The target was ribonuclease VapC, with the sequence: MIVVDASAIANMLVYADGRGRKARAIMGRDTEWAAPEHWKAEVFSVLRGLVLGGKLTHDHGAGALSRIPRLGVDHVSLDPLLPRMWQLRSAVSGYHAAYVALAEARDLTLVTADARLARAAARYCRIELAS

The starting binder was a nanobody, numbered sequentially along its chain: QGQLVESGGGLVQPGGSLRLSCADAGDIFSSSIMAWYRQAPGKERELVARISIDGGTFYADFVKGRFTISRDNAKSTLYLQMNSLKPEDTAMYYCARLDLESGGQLYWGQGTRVTVSA

Co-folded model of the target and the binder:
Amino acid sequence: MIVVDASAIANMLVYADGRGRKARAIMGRDTEWAAPEHWKAEVFSVLRGLVLGGKLTHDHGAGALSRIPRLGVDHVSLDPLLPRMWQLRSAVSGYHAAYVALAEARDLTLVTADARLARAAARYCRIELAS
Amino acid sequence: QGQLVESGGGLVQPGGSLRLSCADAGDIFSSSIMAWYRQAPGKERELVARISIDGGTFYADFVKGRFTISRDNAKSTLYLQMNSLKPEDTAMYYCARLDLESGGQLYWGQGTRVTVSA
Repeated sequence: MIVVDASAIANMLVYADGRGRKARAIMGRDTEWAAPEHWKAEVFSVLRGLVLGGKLTHDHGAGALSRIPRLGVDHVSLDPLLPRMWQLRSAVSGYHAAYVALAEARDLTLVTADARLARAAARYCRIELAS
Repeated sequence: QGQLVESGGGLVQPGGSLRLSCADAGDIFSSSIMAWYRQAPGKERELVARISIDGGTFYADFVKGRFTISRDNAKSTLYLQMNSLKPEDTAMYYCARLDLESGGQLYWGQGTRVTVSA
């Protein structure tokens, strides 16, 4: 089982280049995927940013969005993670803290395409960079 | 690509069991991530279980240990053993191949109907 963050999922969904291939290779090696319960909203936000920033077409973004409900990611409630997220508040951003807390609590590797998260989280859990 | 053909659906009483099969006529079964999905009337298709190439499994929360996914690569066949069936399990059950290389596209079988009623 691996914790997959929104940047890794988005890269798997949308990129044909090395960013997408690396995310797909990591996710294909371990197909038990976990994420905090808000993960769909975060993937949506990443896709929205890529479309509005001119990195994806509207049709490509919509196609990626349509695949999210069927991915089968094990979503985890934030409630048990909140105390640890608060302790992490100065080291990682609020949304990222949930992924780090989940990976730490379950002794799982966190998969991310975000190099800033990878650096910030490396002292708390195992990291695999998908970029 | 290969055709996926489901079988083993039917009418069963609550608490009963069924074993679903999915035959893959193609030659890529042993190198594919396979899954079972279901669709109840008026609902979207939802993941039931997934099995990796090397046999690692994932189950949706509603399964609660009642179902077991397995694969026989020699026969190119995917299975779903369903035990302790409930009326809520009534749906069309679909075999699917999950293709990560296409960015998570699903390739569907035609489905087999499961009806759980008193």

All structures and effects on binding described here were computed, not measured.

The first trial put arginine in place of Gly56, leucine in place of Thr57 and methionine in place of Phe58, all in the binder's CDR2 loop. Gly56 had made no lasting contact, Thr57 had grazed target Glu32, and Phe58 had rested against target Gly72 and Asp74. In the predictions, these mutations appeared to compromise binding. No reliable complex emerged, so the cause was unclear, and the starting design was retained.

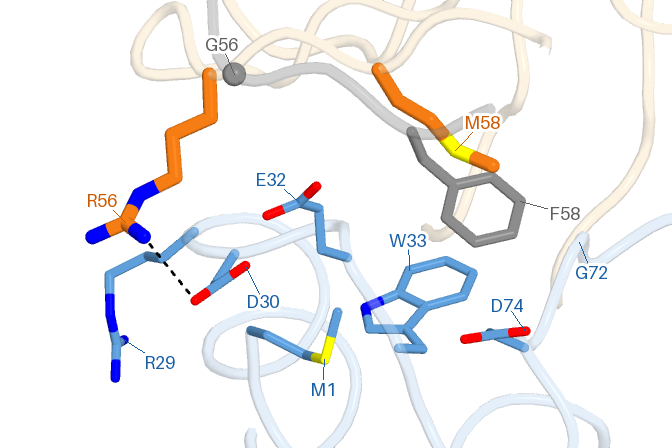
Methionine in place of Phe58 and arginine in place of Gly56 (old side chains gray, new orange), with target Glu32, Gly72 and Asp74 (blue). Only one of the repeated predictions is pictured each time, with dashes for its possible hydrogen bonds; the text goes by what most predictions agree on, which may be fewer bonds.

The second trial tested only alanine in place of Gly56, which had no steady partner on the target. The predicted result was poorer binding, and the mutation was dropped. The binder's placement became uncertain, and the contacts did not explain why an added methyl group mattered.

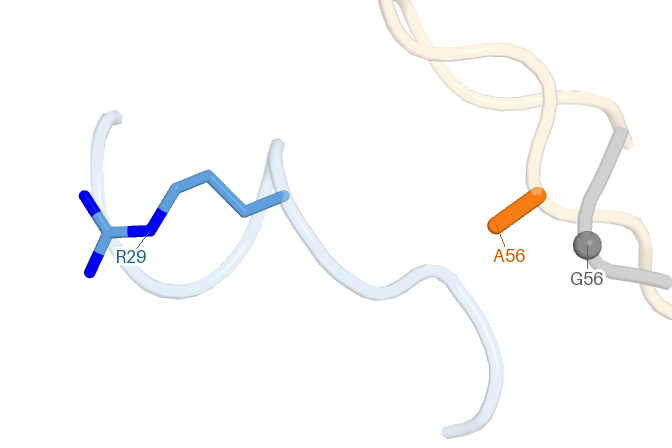
Alanine in place of Gly56, with target Arg29.

The third trial combined alanine in place of the noncontacting Gly56 with glutamine in place of Glu101 and isoleucine in place of Leu106. In CDR3, Glu101 had brushed target Arg24, and Leu106 had lain against target Arg70. As modeled, this was probably a worse binder than the starting design. It lacked a dependable pose that might have shown why, and was discarded.

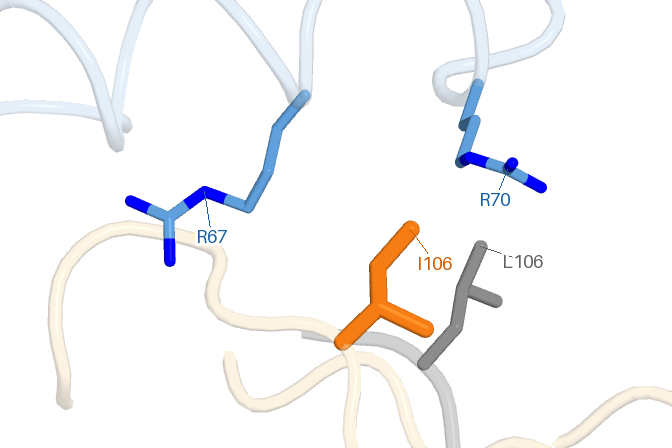
Isoleucine in place of Leu106, with target Arg67 and Arg70.

The fourth trial put threonine in place of Leu98, phenylalanine in place of Leu100 and glutamate in place of Gln105, all in CDR3. Leu98 had skimmed target Trp33, and Gln105 target Arg67. Leu100 had packed against target Met27 and Trp33, its backbone hydrogen-bonding to target Arg24. The mutant was expected to bind less avidly than the best design so far and was set aside. No clear pose resulted; disturbed hydrophobic packing was one possible cause.

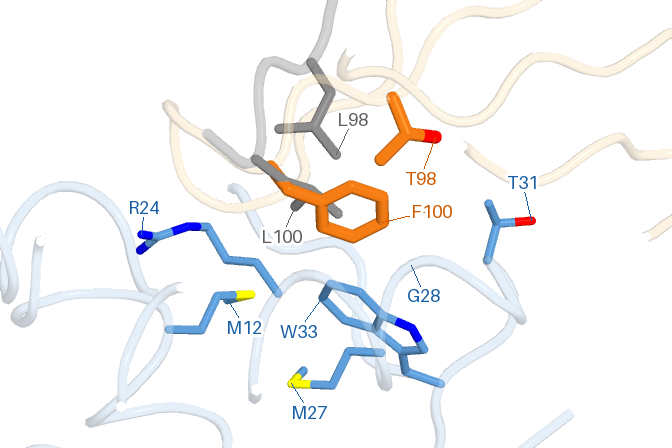
Phenylalanine in place of Leu100 and threonine in place of Leu98, with target Arg24, Met27 and Trp33.

The fifth trial introduced arginine in place of Gly56, asparagine in place of Phe58 and glutamate in place of Leu98. Gly56 had lacked a stable contact, Phe58 had covered target Gly72 and Asp74, and Leu98 had just reached target Trp33. Had these mutations been adopted, the predicted hold on the target would have been weaker. The complex was poorly defined, perhaps because polar groups had replaced nonpolar ones at the interface.

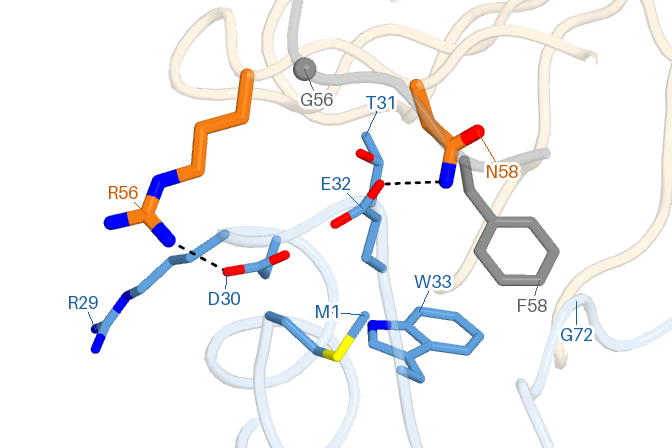
Asparagine in place of Phe58 and arginine in place of Gly56, with target Glu32, Trp33 and Gly72.

The sixth trial put leucine in place of Gly103, a CDR3 residue whose backbone had hydrogen-bonded to target Arg67. This binder was computed to hold the target more loosely and was not kept. With no trustworthy pose, the contacts could not show why leucine fared poorly here.

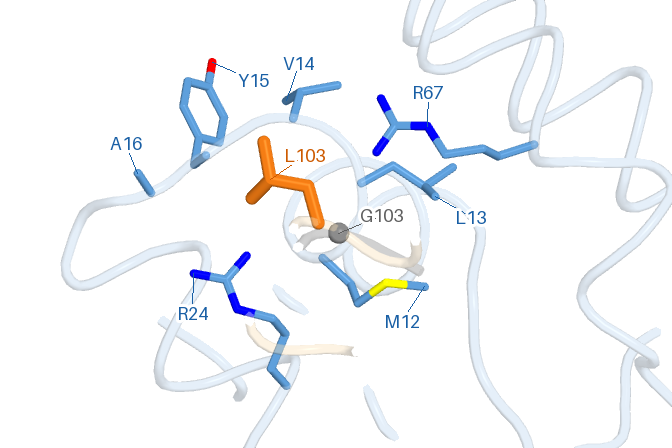
Leucine in place of Gly103, with target Leu13, Arg24 and Arg67.

The seventh trial used asparagine in place of Phe58, phenylalanine in place of Leu100 and isoleucine in place of Leu106. Phe58 had touched target Gly72 and Asp74; Leu100, target Arg24, Met27 and Trp33; and Leu106, target Arg70. According to the calculations, the combination appeared to impair binding, so the starting design stood. The pose was uncertain, and no single mutation could be blamed.

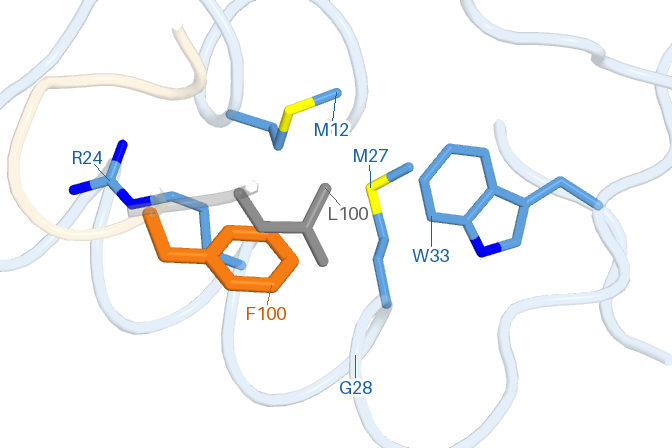
Phenylalanine in place of Leu100, with target Met12, Met27 and Trp33.

The eighth trial put histidine in place of Thr57, methionine in place of Phe58 and tryptophan in place of Gly103. Thr57 had lightly touched target Glu32, Phe58 had met target Gly72 and Asp74, and the Gly103 backbone had bonded to target Arg67. The computed verdict was poorer binding, and none was kept. No convincing complex was available to separate their effects.

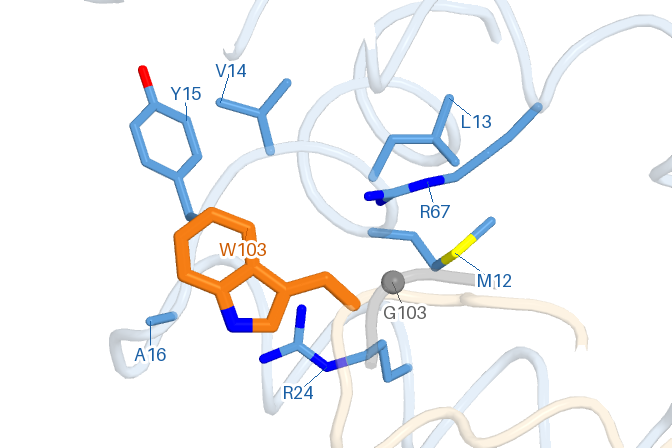
Tryptophan in place of Gly103, with target Leu13, Ala16, Arg24 and Arg67.

The ninth trial brought together alanine in place of Gly56, arginine in place of Phe58 and isoleucine in place of Leu106. Gly56 had no regular partner, whereas Phe58 had leaned on target Gly72 and Asp74, and Leu106 on target Arg70. By prediction this was probably a better binder, and it became the best design so far.

Ala56 now packed against target Glu32, Arg58 both touched target Gly72 and hydrogen-bonded to its backbone, and Ile106 still met target Arg70. Binder Ile33, Leu98 and Leu100 gained packing against target Trp33, Leu71 and Met12, respectively. Binder Tyr37 and Arg50 lost their respective hydrogen bonds to the backbone of target Arg70 and Gly72, and Arg50 left target Trp33. Arginine, a long, positively charged hydrogen-bond donor, plausibly suited this patch of exposed backbone and acidic residues. Its effect was not isolated, although alanine's earlier result alone suggested that context mattered.

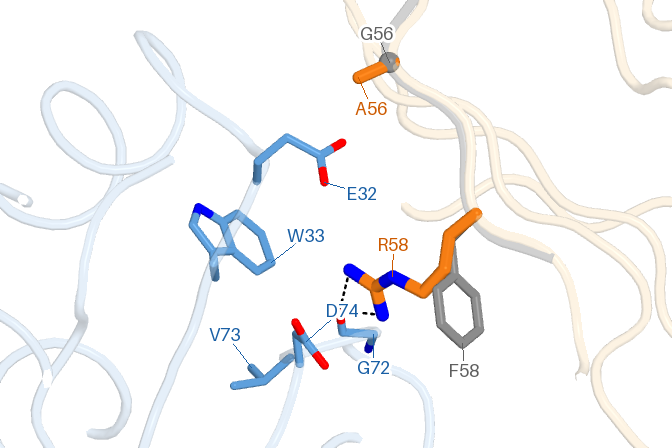
Arginine in place of Phe58 and alanine in place of Gly56, with target Glu32, Gly72 and Asp74 and the old binder laid onto the new pose.

The tenth trial, built on that design, put isoleucine in place of Leu98, which had packed against target Leu71. The mutant was expected to bind far less avidly than the best design so far and was rejected. Its placement was unreliable, but branching nearer the backbone may have spoiled a close hydrophobic fit.

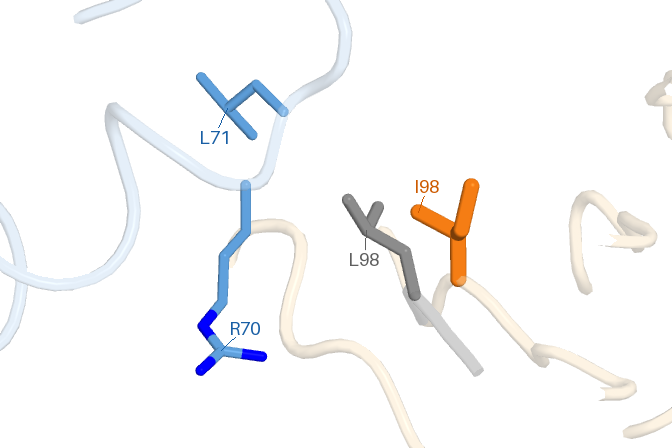
Isoleucine in place of Leu98, with target Arg70 and Leu71.

The eleventh trial tested arginine in place of Gly104, a CDR3 residue that had grazed target Met12, Arg67 and Leu71. Had it been adopted, the target would have been held far more weakly, according to the model. No credible pose emerged, possibly because there was little room for a large side chain.

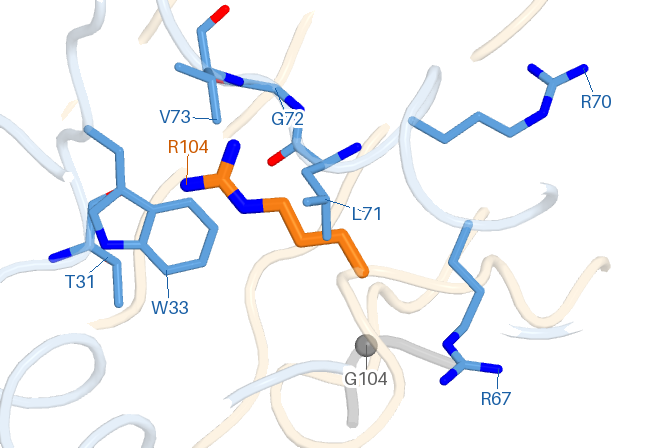
Arginine in place of Gly104, laid onto the earlier design's pose, with target Trp33, Arg67 and Leu71.

The twelfth trial put glycine in place of Ser52, which had brushed target Thr31 and Glu32 from CDR2. This binder was predicted to grip the target more tightly and was carried forward. Gly52 only skimmed target Thr31, but binder Asp54 gained a hydrogen bond to that threonine while also approaching the like-charged target Asp30. Removing the side chain may have let the loop settle differently.

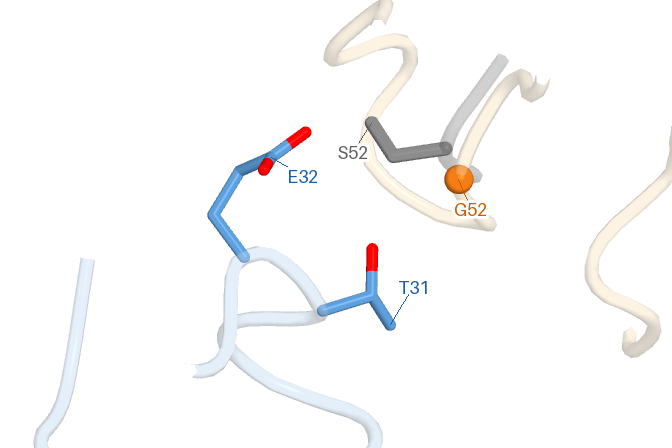
Glycine in place of Ser52, with target Thr31 and Glu32.

The thirteenth trial introduced leucine in place of Ile33, asparagine in place of Ala56 and aspartate in place of Glu101. Ile33, in CDR1, had rested on target Thr31 and Trp33, and Ala56 on target Glu32, while Glu101 had just reached target Arg24. In the predictions, the mutations appeared to compromise binding severely, and they were dropped. Altered packing may have contributed, but the pose was too uncertain to tell.

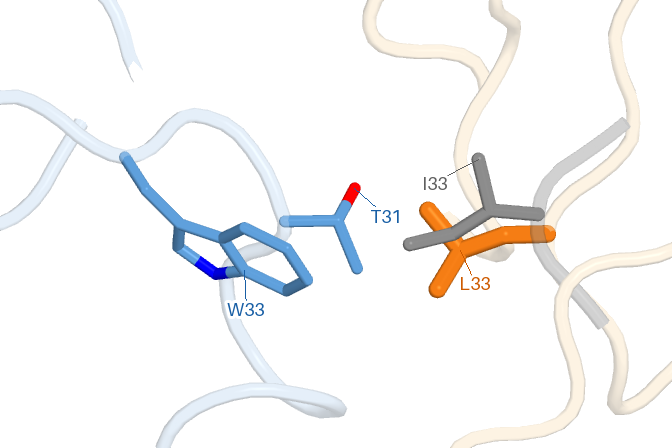
Leucine in place of Ile33, with target Thr31 and Trp33.

The fourteenth trial put leucine in place of Gly104, then in glancing contact with target Met12 and Arg67. The predicted result was much poorer binding, so glycine stayed. As with arginine, no well-defined complex emerged, suggesting that this position needed glycine's small size or backbone freedom, regardless of charge.

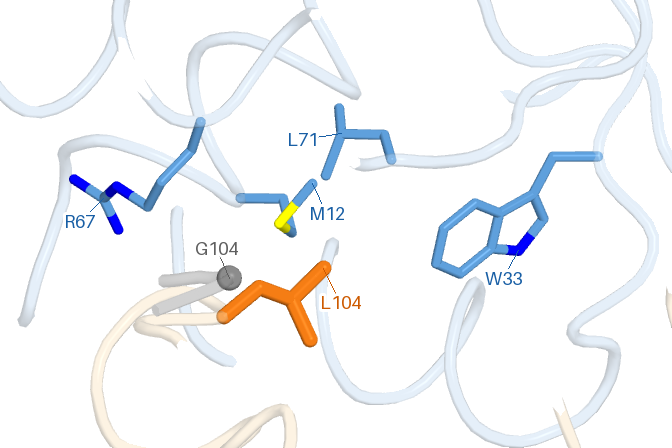
Leucine in place of Gly104, with target Met12, Trp33, Arg67 and Leu71.

The fifteenth trial combined proline in place of Asp54, asparagine in place of Glu101 and tyrosine in place of Gly103. Asp54 had hydrogen-bonded to target Thr31 near target Asp30, Glu101 had grazed target Arg24, and the Gly103 backbone had bonded to target Arg67. As modeled, this was probably a better binder, and all three mutations were kept.

Tyr103 preserved the backbone bond and packed against target Leu13, Ala16 and Arg24. Pro54 lightly touched target Arg29, and Asn101 target Arg24. Binder Ile53 gained a backbone-to-backbone hydrogen bond with target Thr31. Binder Leu100 gained packing against target Met27 but lost its bond to target Arg24, and binder Gln105 stopped packing against target Arg67. Added aromatic contact and relief of repulsion between the aspartates were both plausible reasons, though neither was tested alone.

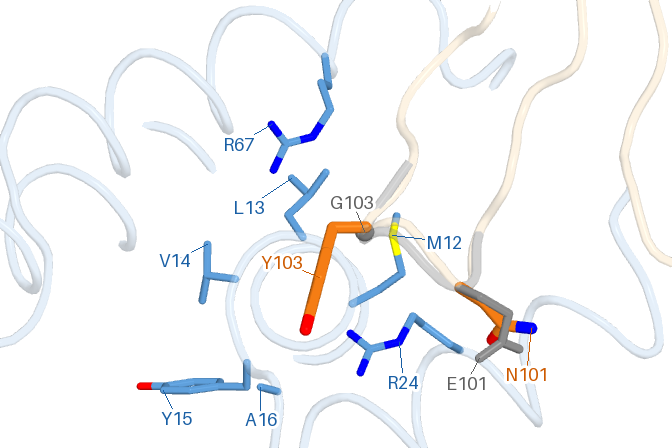
Tyrosine in place of Gly103 and asparagine in place of Glu101, with target Leu13, Ala16, Arg24 and Arg67.

The sixteenth trial put methionine in place of Ile53, arginine in place of Leu100 and phenylalanine in place of Tyr103. Ile53 had touched and hydrogen-bonded to target Thr31. Leu100 had nestled among target Met12, Arg24, Met27 and Trp33, and Tyr103 had engaged target Leu13, Ala16, Arg24 and Arg67. The mutant was expected to bind far less avidly than the best design so far and was discarded. It had no dependable pose. A positive charge in a largely hydrophobic site beside target Arg24 was a plausible cause, but the other mutations could have contributed.

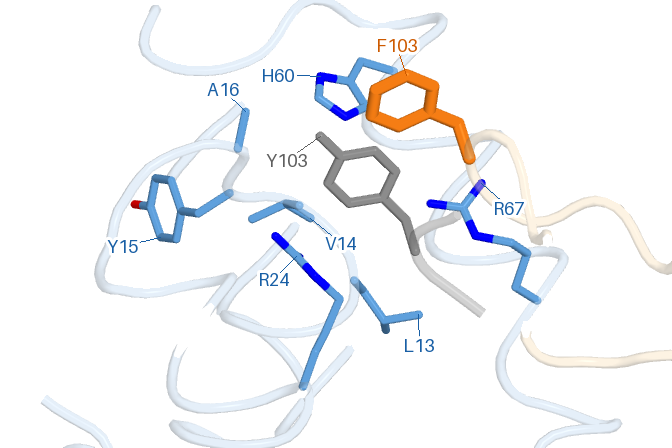
Phenylalanine in place of Tyr103, laid onto the earlier design's pose, with target Leu13, Ala16, Arg24 and Arg67.

The best design overall came from the fifteenth trial and was predicted to bind far better than the start. It carried the new residues Gly52, Pro54, Ala56, Arg58, Asn101, Tyr103 and Ile106 in the sequence: QGQLVESGGGLVQPGGSLRLSCADAGDIFSSSIMAWYRQAPGKERELVARIGIPGATRYADFVKGRFTISRDNAKSTLYLQMNSLKPEDTAMYYCARLDLNSYGQIYWGQGTRVTVSA

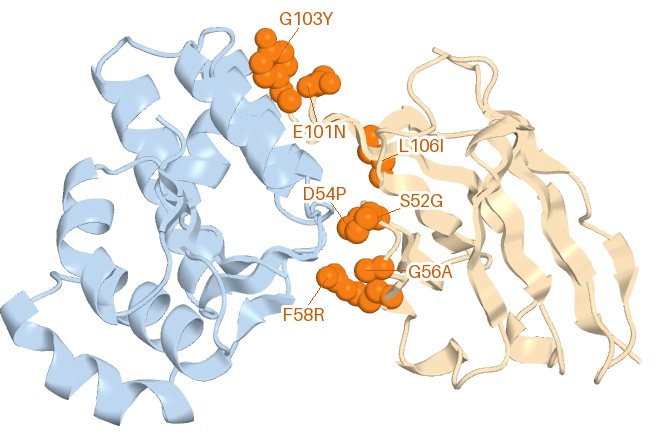
The final complex, with the target pale blue, the binder pale orange and side chains that differ from the start as orange spheres.

Against this target, the predictions favored a hydrophobic center, with binder Ile33 on target Thr31 and Trp33, Leu98 on target Leu71, and Leu100 among target Met12, Arg24, Met27 and Trp33. Beside it, binder Tyr103 offered an aromatic surface to target Leu13, Ala16 and Arg24, while binder Tyr37, Ile106 and Trp108 packed against target Arg70. In CDR2, they favored small residues at positions 52 and 56, backbone pairing of Ile53 with target Thr31, and arginines at 50 and 58, which formed salt bridges with target Glu32 and hydrogen bonds to the target's backbone.

They most clearly disfavored isoleucine at binder position 98 and large side chains at 104. Less certainly, they argued against charged residues at binder positions 98 and 100 and an acidic residue near target Asp30. Alanine at 56 and tyrosine at 103 were favored only in combinations, so the predictions supported keeping each with its accompanying mutations.